# Mutating a minibinder against Transport and Golgi organization protein 2

The target was Transport and Golgi organization protein 2 from Bacteroidota.

Target sequence: MCTVSFISSGSRYIITSNRDEHISRPLALEPREETIGSVKILFPKDVKAGGTWFGLNENGSVAVLLNGGFVNHVPTRKYVRSRGLVLLDVIASDNPFNLLQEIELYQIEPFTLVLFTTKLLEFRWDGHQKYFRPLDGTKNHIWSSATLYKDDVIDYRSNLFQKFIDTNSKITPQEVIDFHSNNHDDFENGFIIDRDSGLKTFSVTQAVLDKKEIVMRHLDLMNDKLFEVPFSPTQLTI

Starting binder sequence: NDYDELVKYFLEVLEKSGGLNIPPGVNSQFFIKRDGQIVAAKIISRDKDGKITVEPLSKPMTDEQQKEFIEMMNKYFNQ

Predicted starting complex, target first:
Amino acid sequence: MCTVSFISSGSRYIITSNRDEHISRPLALEPREETIGSVKILFPKDVKAGGTWFGLNENGSVAVLLNGGFVNHVPTRKYVRSRGLVLLDVIASDNPFNLLQEIELYQIEPFTLVLFTTKLLEFRWDGHQKYFRPLDGTKNHIWSSATLYKDDVIDYRSNLFQKFIDTNSKITPQEVIDFHSNNHDDFENGFIIDRDSGLKTFSVTQAVLDKKEIVMRHLDLMNDKLFEVPFSPTQLTI
Amino acid sequence: NDYDELVKYFLEVLEKSGGLNIPPGVNSQFFIKRDGQIVAAKIISRDKDGKITVEPLSKPMTDEQQKEFIEMMNKYFNQ
């Protein structure tokens, strides 16, 4: 939950995230479909909390979680619900924006949510107030977690992303996975990390949304396994 | 594009709320919800302890303005 990229390339959307966790956390279950409310959702399952950091629903909506709001916060022990369950509530909703603006987040740990519903929203909860930033879904975007990276490192990573965009004329899903799977000669602050603190990149997860195809790719770096799970869509309108 | 039309709507909302103090090319604008009120704002600083300072771009929306804003945003993100 340290890096998210959003790429709009022709009629295709490519959303990719790196999950970094402490090595003591149980490995997630590989991507699976579950029906939540009335909506089928495809997601890797966090065994500890029962939620996810990356959800893709049958209508082609995507939600991706990053740790923290704008700054590296000090975690408390007063949190009452996991952020990954909030993610599932949002992507299962008939009206995700209204749910986000209505939901009570008191005693929920700070987080950033990237929400795509054919329109792109950056949502942040800083522990005190909600921040909504609509983004241009025809442009490419990258996010780095404020809990893992200082501001100058975040800027450096954004420059790496822009160079990747500028040097590739037609970006493929695999090229984005390759970019996310590169440590860029930096085990502390690269896209793949392995820190002495025990913080390590566990996986890279990707949603590919094309005119007739919804696919989740999940690269489990801990077991060296690749999962490619097509989602049998209802009619995708993008 | 649809985002450009949304931005035009935001500028109209800010004008009706008494605010035209939007710097050209600002990409850090947010809509903040606090204590049931929505306001357009920008982040002006972060300190070492993680405290964020924001600058409102307009007055808080009235209840009627907020209802209309939420309805527009709901339509935008559900289509």

All structures and binding effects described here came from computation, not from experiment.

## 1. Tyr3→Leu

Tyr3→Leu, in the binder's first helix, ranked worse than the starting design, which remained the reference. Tyrosine had rested against the target's Pro134, Leu135 and Asp136, and leucine reached the same residues. Elsewhere, binder Arg46 gained a hydrogen bond to the backbone of target Phe70, and binder Asp4 no longer sat near the like charge of target Asp136. Both changes looked helpful, so the contacts did not explain the loss.

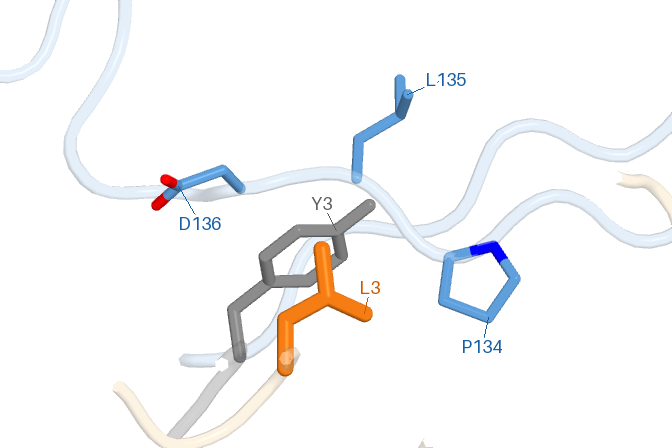
Tyr3→Leu, with the old side chain in gray, the new one in orange, and target Pro134, Leu135 and Asp136 in blue. These views use one predicted model apiece and draw its polar contacts as dashes; some don't hold up in repeat predictions, and the text doesn't count them.

## 2. Pro23→Leu

With Pro23→Leu, a loop mutation, the binder was predicted to bind more tightly, and this variant became the reference. Proline had made no lasting contact, whereas leucine settled against target Ile154. The binder also shifted: its Leu14, Leu20 and Pro24 met the target's Pro134, Phe161 and Phe70, respectively, while its Asp2 lost a salt bridge to target Lys119. Proline restricts the backbone, so freeing the loop may have mattered as much as adding a hydrophobic side chain.

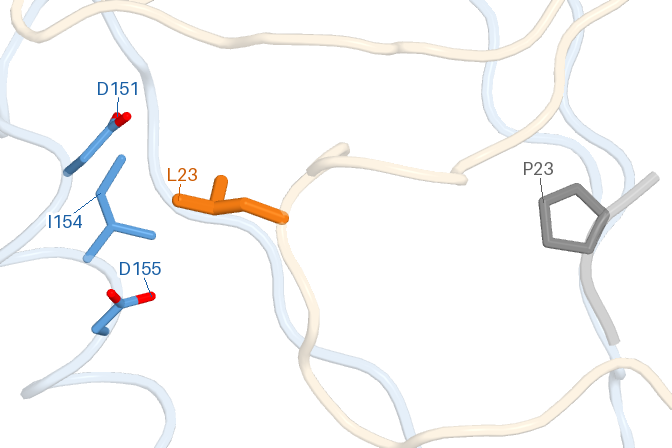
Pro23→Leu near target Asp151, Ile154 and Asp155, with the old binder overlaid on the new pose.

## 3. Phe77→Met

Phe77→Met, in the binder's second helix, left the ranking about the same and was not kept. The ring had nestled among the target's Phe97, Lys119, Leu121 and Pro134. Methionine traded Pro134 for Leu115 in that patch and preserved the backbone hydrogen bond to target Thr117. A flexible hydrophobic chain apparently filled the space about as well as an aromatic ring.

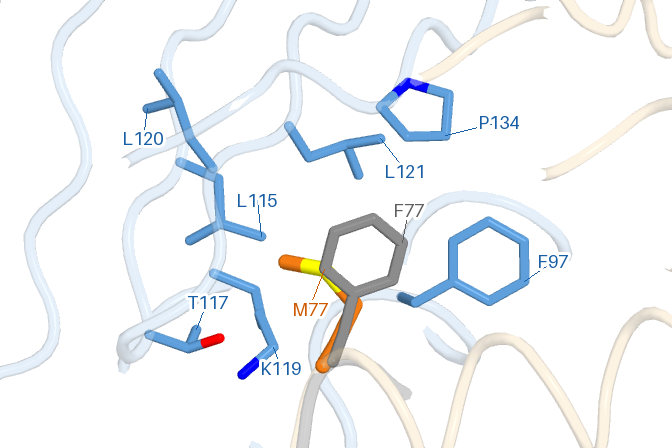
Phe77→Met among target residues including Phe97, Leu115, Lys119, Leu121 and Pro134.

## 4. Asp49→Tyr

The predicted effect of Asp49→Tyr, in a binder loop, was roughly neutral, so the reference stood. Aspartate had only grazed the target's Val71 and Asn72, and tyrosine merely brushed these and neighboring Phe70. The larger side chain seemed to find no surface to settle on.

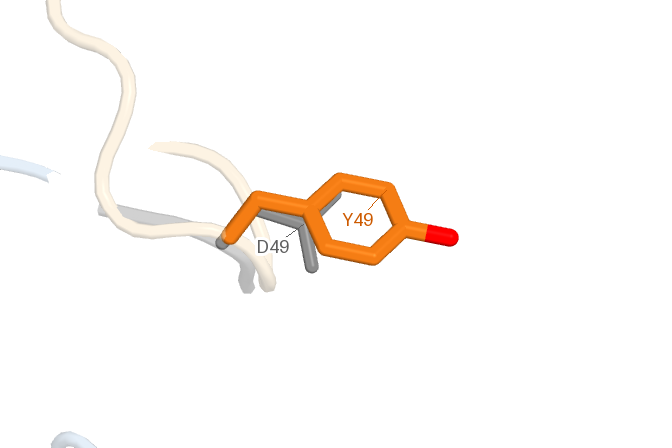
Asp49→Tyr, with no target residue near enough to be drawn.

## 5. Gln29→Asn

Gln29→Asn, in the binder's first strand, ranked about level with the reference and was set aside. Both amides made only glancing contact with target Arg133, which probably explained why shortening the side chain mattered little. Binder Ser28 picked up a hydrogen bond to that arginine, with no evident net benefit.

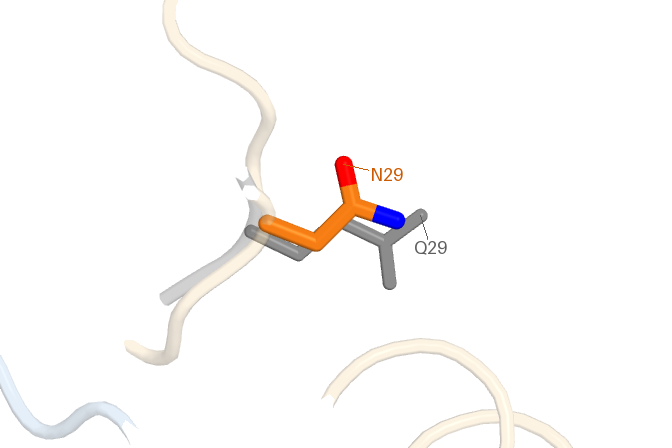
Gln29→Asn, shown without target residues because none lay close enough.

## 6. Asn21→Tyr

Asn21→Tyr brought a predicted gain and joined Leu23, in the same binder loop, in the new reference. Asparagine had hardly reached target Ile142, but tyrosine lay against both Ile142 and Ile154. A broad ring can cover hydrophobic side chains that a short polar amide leaves exposed, a likely source of the improvement. The gain came despite some lost packing elsewhere, including that of binder Pro24 on target Arg124.

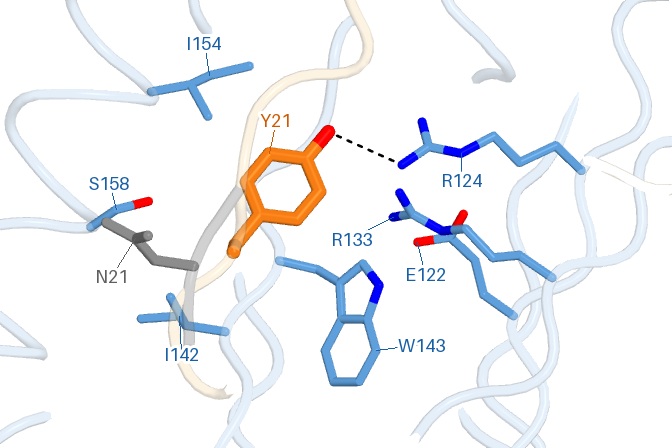
Asn21→Tyr with surrounding target residues, including Arg133, Ile142, Trp143 and Ile154.

## 7. Lys33→Met

Lys33→Met, in the binder's first strand, was predicted to destabilize the complex, and lysine stayed. It had formed hydrogen bonds to both the side chain and the backbone of target Gln101. Methionine kept the backbone pairing with target Lys130 and leaned on target Gln101 and Phe132, but its side chain could not donate hydrogen bonds. The binder also moved, drawing its Leu14 and Ser17 off target Leu135. Hydrophobic contact seemed a poor substitute for this polar anchor.

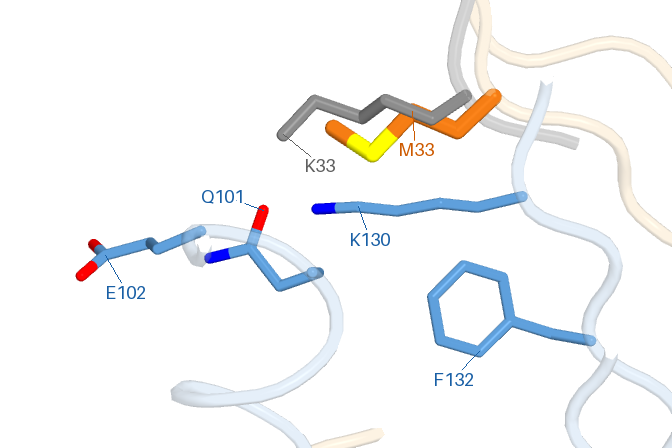
Lys33→Met beside target Gln101, Glu102, Lys130 and Phe132.

## 8. Phe30→Met

The variant carrying Phe30→Met, in the same strand, was predicted to bind more weakly and was dropped. Both side chains touched the target's Phe70, Tyr131 and Arg133. Aromatic rings and arginine's flat charged group make good partners for phenylalanine, and methionine may have matched them less closely. The pose changed too, separating binder Leu14 from target Pro134 and Leu135.

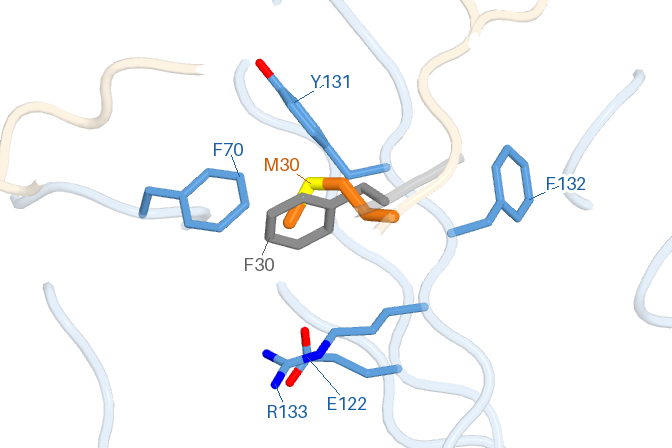
Phe30→Met with target neighbors including Phe70, Tyr131 and Arg133.

## 9. Ile32→Thr

Ile32→Thr, also in the binder's first strand, ranked far worse than the reference and was discarded. Isoleucine had spanned target Gln129 and Tyr131, while threonine reached only Tyr131. The binder shifted, and its Leu14 and Ser17 again left target Leu135. Threonine branches like isoleucine but is smaller and polar, so the large loss may have reflected a poorer hydrophobic fit right where the binder and target strands paired.

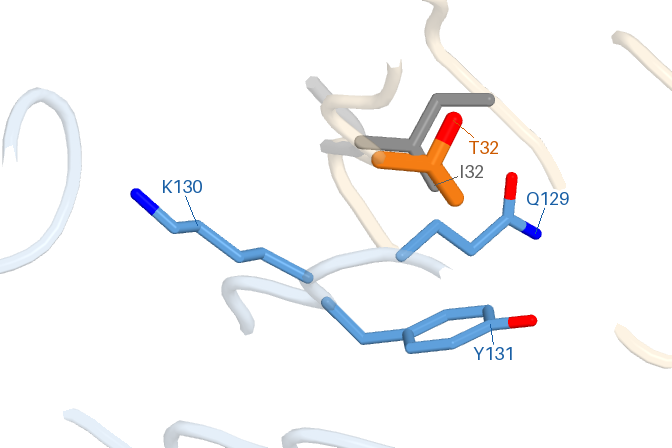
Ile32→Thr opposite target Gln129, Lys130 and Tyr131.

## 10. Ile32→Leu

Ile32→Leu had a negative predicted effect, leaving the reference unchanged. Leucine retained the contacts with target Gln129 and Tyr131, yet binder Ser17 lost its hold on target Leu135 and Asp136, and binder Tyr21 came off target Ile154. Together with the threonine result, this suggested that the position needed both isoleucine's hydrophobic bulk and its branching next to the backbone, a shape that suits strands.

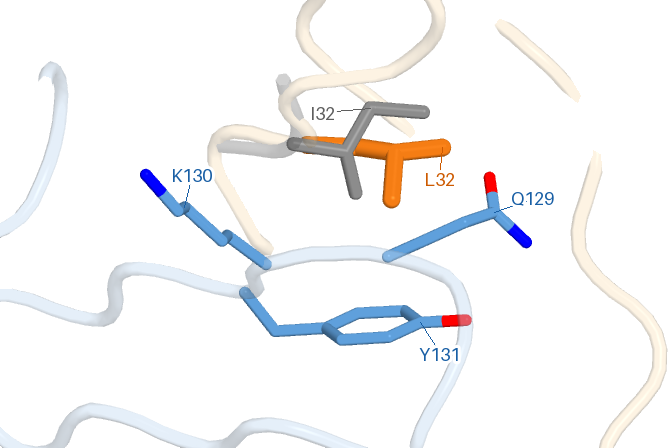
Ile32→Leu alongside target Gln129, Lys130 and Tyr131.

## 11. Arg46→Lys

In the binder's second strand, Arg46→Lys produced a predicted loss and was not adopted. Arginine had combined a salt bridge to target Asp151 with a hydrogen bond to the backbone of target Phe70. Lysine kept only the salt bridge. Positive charge alone appeared insufficient, perhaps because arginine's wider tip could engage both partners at once.

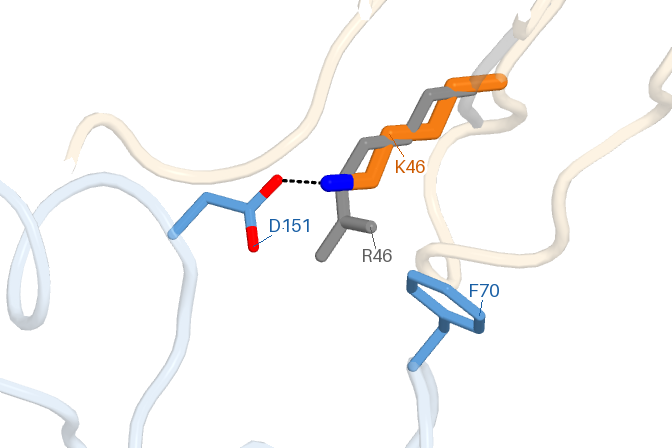
Arg46→Lys with target Phe70 and Asp151.

## 12. Phe31→Leu

Phe31→Leu, back in the binder's first strand, ranked worse, so phenylalanine remained. The hydrogen bond between this residue's backbone and that of target Phe132 survived, but the contact with target Pro134 disappeared. Aromatic rings often stack well on proline, and with no other contact changing, losing that packing was the simplest explanation.

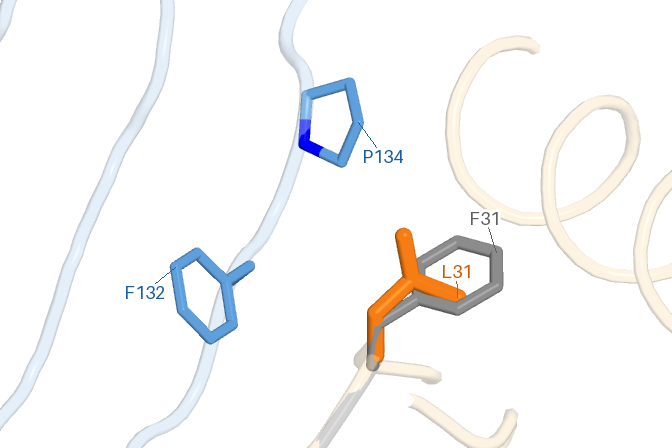
Phe31→Leu next to target Phe132 and Pro134.

## 13. Asn78→Val

Asn78→Val, at the end of the binder's second helix, made little difference to predicted binding and was not carried forward. Asparagine had hydrogen-bonded to target Asn95 and the backbone of target Asp94, whereas valine only skimmed that loop. Such bonds at an interface's edge compete with water, which may be why giving them up cost so little.

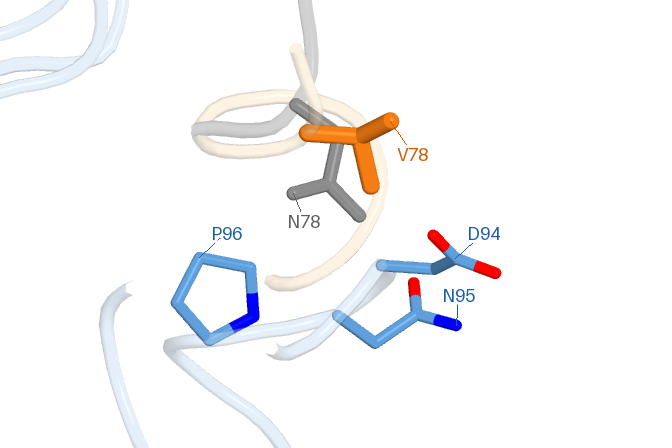
Asn78→Val near target Asp94, Asn95 and Pro96.

## 14. Ser17→Ile

Weaker binding was predicted for Ser17→Ile, in the loop after the binder's first helix, and the reference held. Serine had tucked against target Leu135 and formed a hydrogen bond to the backbone of target Asp136. Isoleucine found no stable partner, and in the altered pose binder Leu14 and Leu20 also lost contacts. The site seemed to suit a small polar residue that could approach the target's backbone closely.

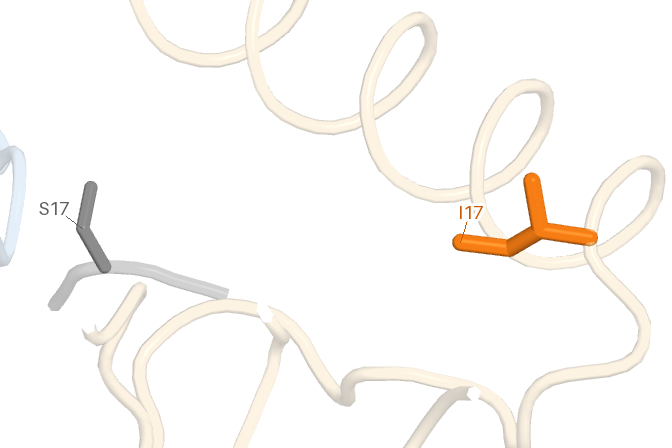
Ser17→Ile, with the old binder overlaid on the new pose and no target residue close enough to show.

## 15. Leu23→Ala

The binder loop mutation Leu23→Ala ranked about the same as the reference, and leucine was retained. Alanine still touched target Asp151 and Ile154, although binder Tyr21 lost contact with the latter. Leucine's bulk was thus apparently dispensable, at least with Tyr21 present, which suggested that the earlier gain here owed more to removing proline.

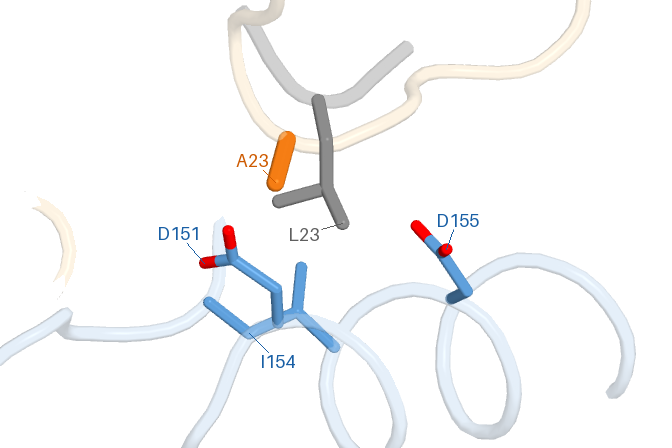
Leu23→Ala beside target Asp151, Ile154 and Asp155.

## 16. Asp49→Glu

Asp49→Glu had essentially no predicted effect, and the binder kept its aspartate. Either acid sat at the fringe of the target loop containing Phe70, Val71 and Asn72. As with tyrosine, extra reach yielded no firm contact, consistent with a position that contributed little to the interface.

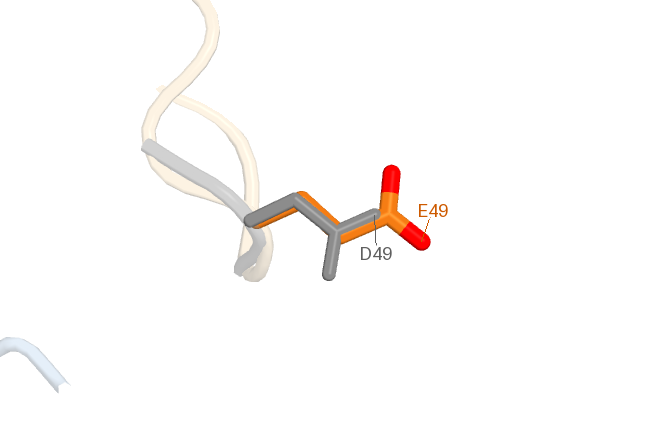
Asp49→Glu, with no target residue within drawing distance.

## 17. Ile70→Phe

Ile70→Phe, in the binder's second helix, caused a large predicted loss and was rejected. Both side chains rested on target Gln101, so the local contacts did not account for the size of the effect. Farther away, binder Leu14, Tyr21 and Leu23 lost contact with target Leu135, Ile154 and Asp151, respectively. One possibility was that the bulkier ring fitted poorly and disturbed packing across the interface.

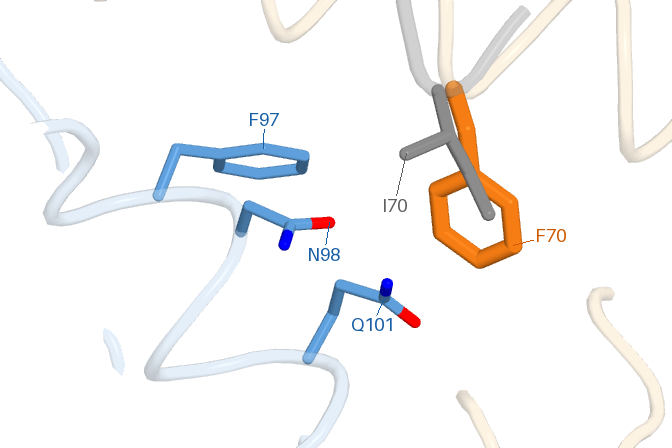
Ile70→Phe facing target Phe97, Asn98 and Gln101.

## The final design

The best design overall combined Pro23→Leu and Asn21→Tyr. It ranked better than the start, and its interface was predicted with confidence.

Final binder sequence: NDYDELVKYFLEVLEKSGGLYILPGVNSQFFIKRDGQIVAAKIISRDKDGKITVEPLSKPMTDEQQKEFIEMMNKYFNQ

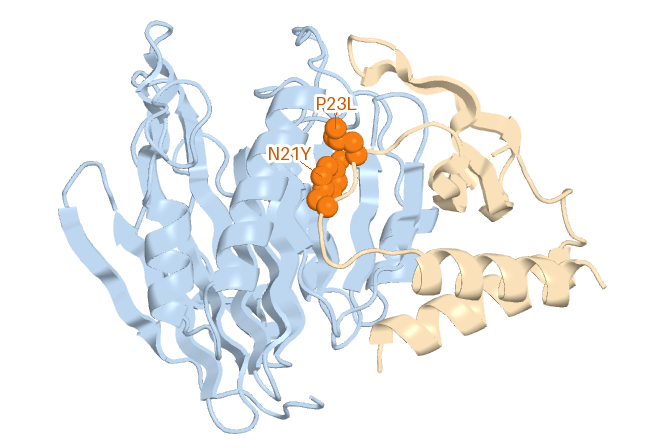
The whole final complex, with the target in pale blue, the binder in pale orange, and the side chains from Asn21→Tyr and Pro23→Leu as orange spheres.

## What this target wants from a binder

The predictions favored a binder strand paired with the target's backbone at Lys130 and Phe132, carrying closely fitted side chains. On the binder, that meant aromatic rings at 30 and 31, isoleucine at 32, and lysine at 33 to hydrogen-bond with target Gln101. They also favored a small polar residue at binder position 17 and arginine at 46, both able to bond to the target's backbone.

The predicted gains came from the binder loop facing target Ile142 and Ile154, with tyrosine at 21 and leucine in place of proline at 23, where alanine then served about equally well. Binder position 77 accepted either phenylalanine or methionine against the hydrophobic patch around target Phe97, while binder positions 29, 49 and 78 tolerated the mutations tried.

The binder changes to avoid most, by these predictions, were a smaller polar residue at 32 and a bulky ring at 70. Replacing Ser17 or Lys33 with a hydrophobic side chain was also disfavored, as were even the conservative swaps Ile32→Leu and Arg46→Lys.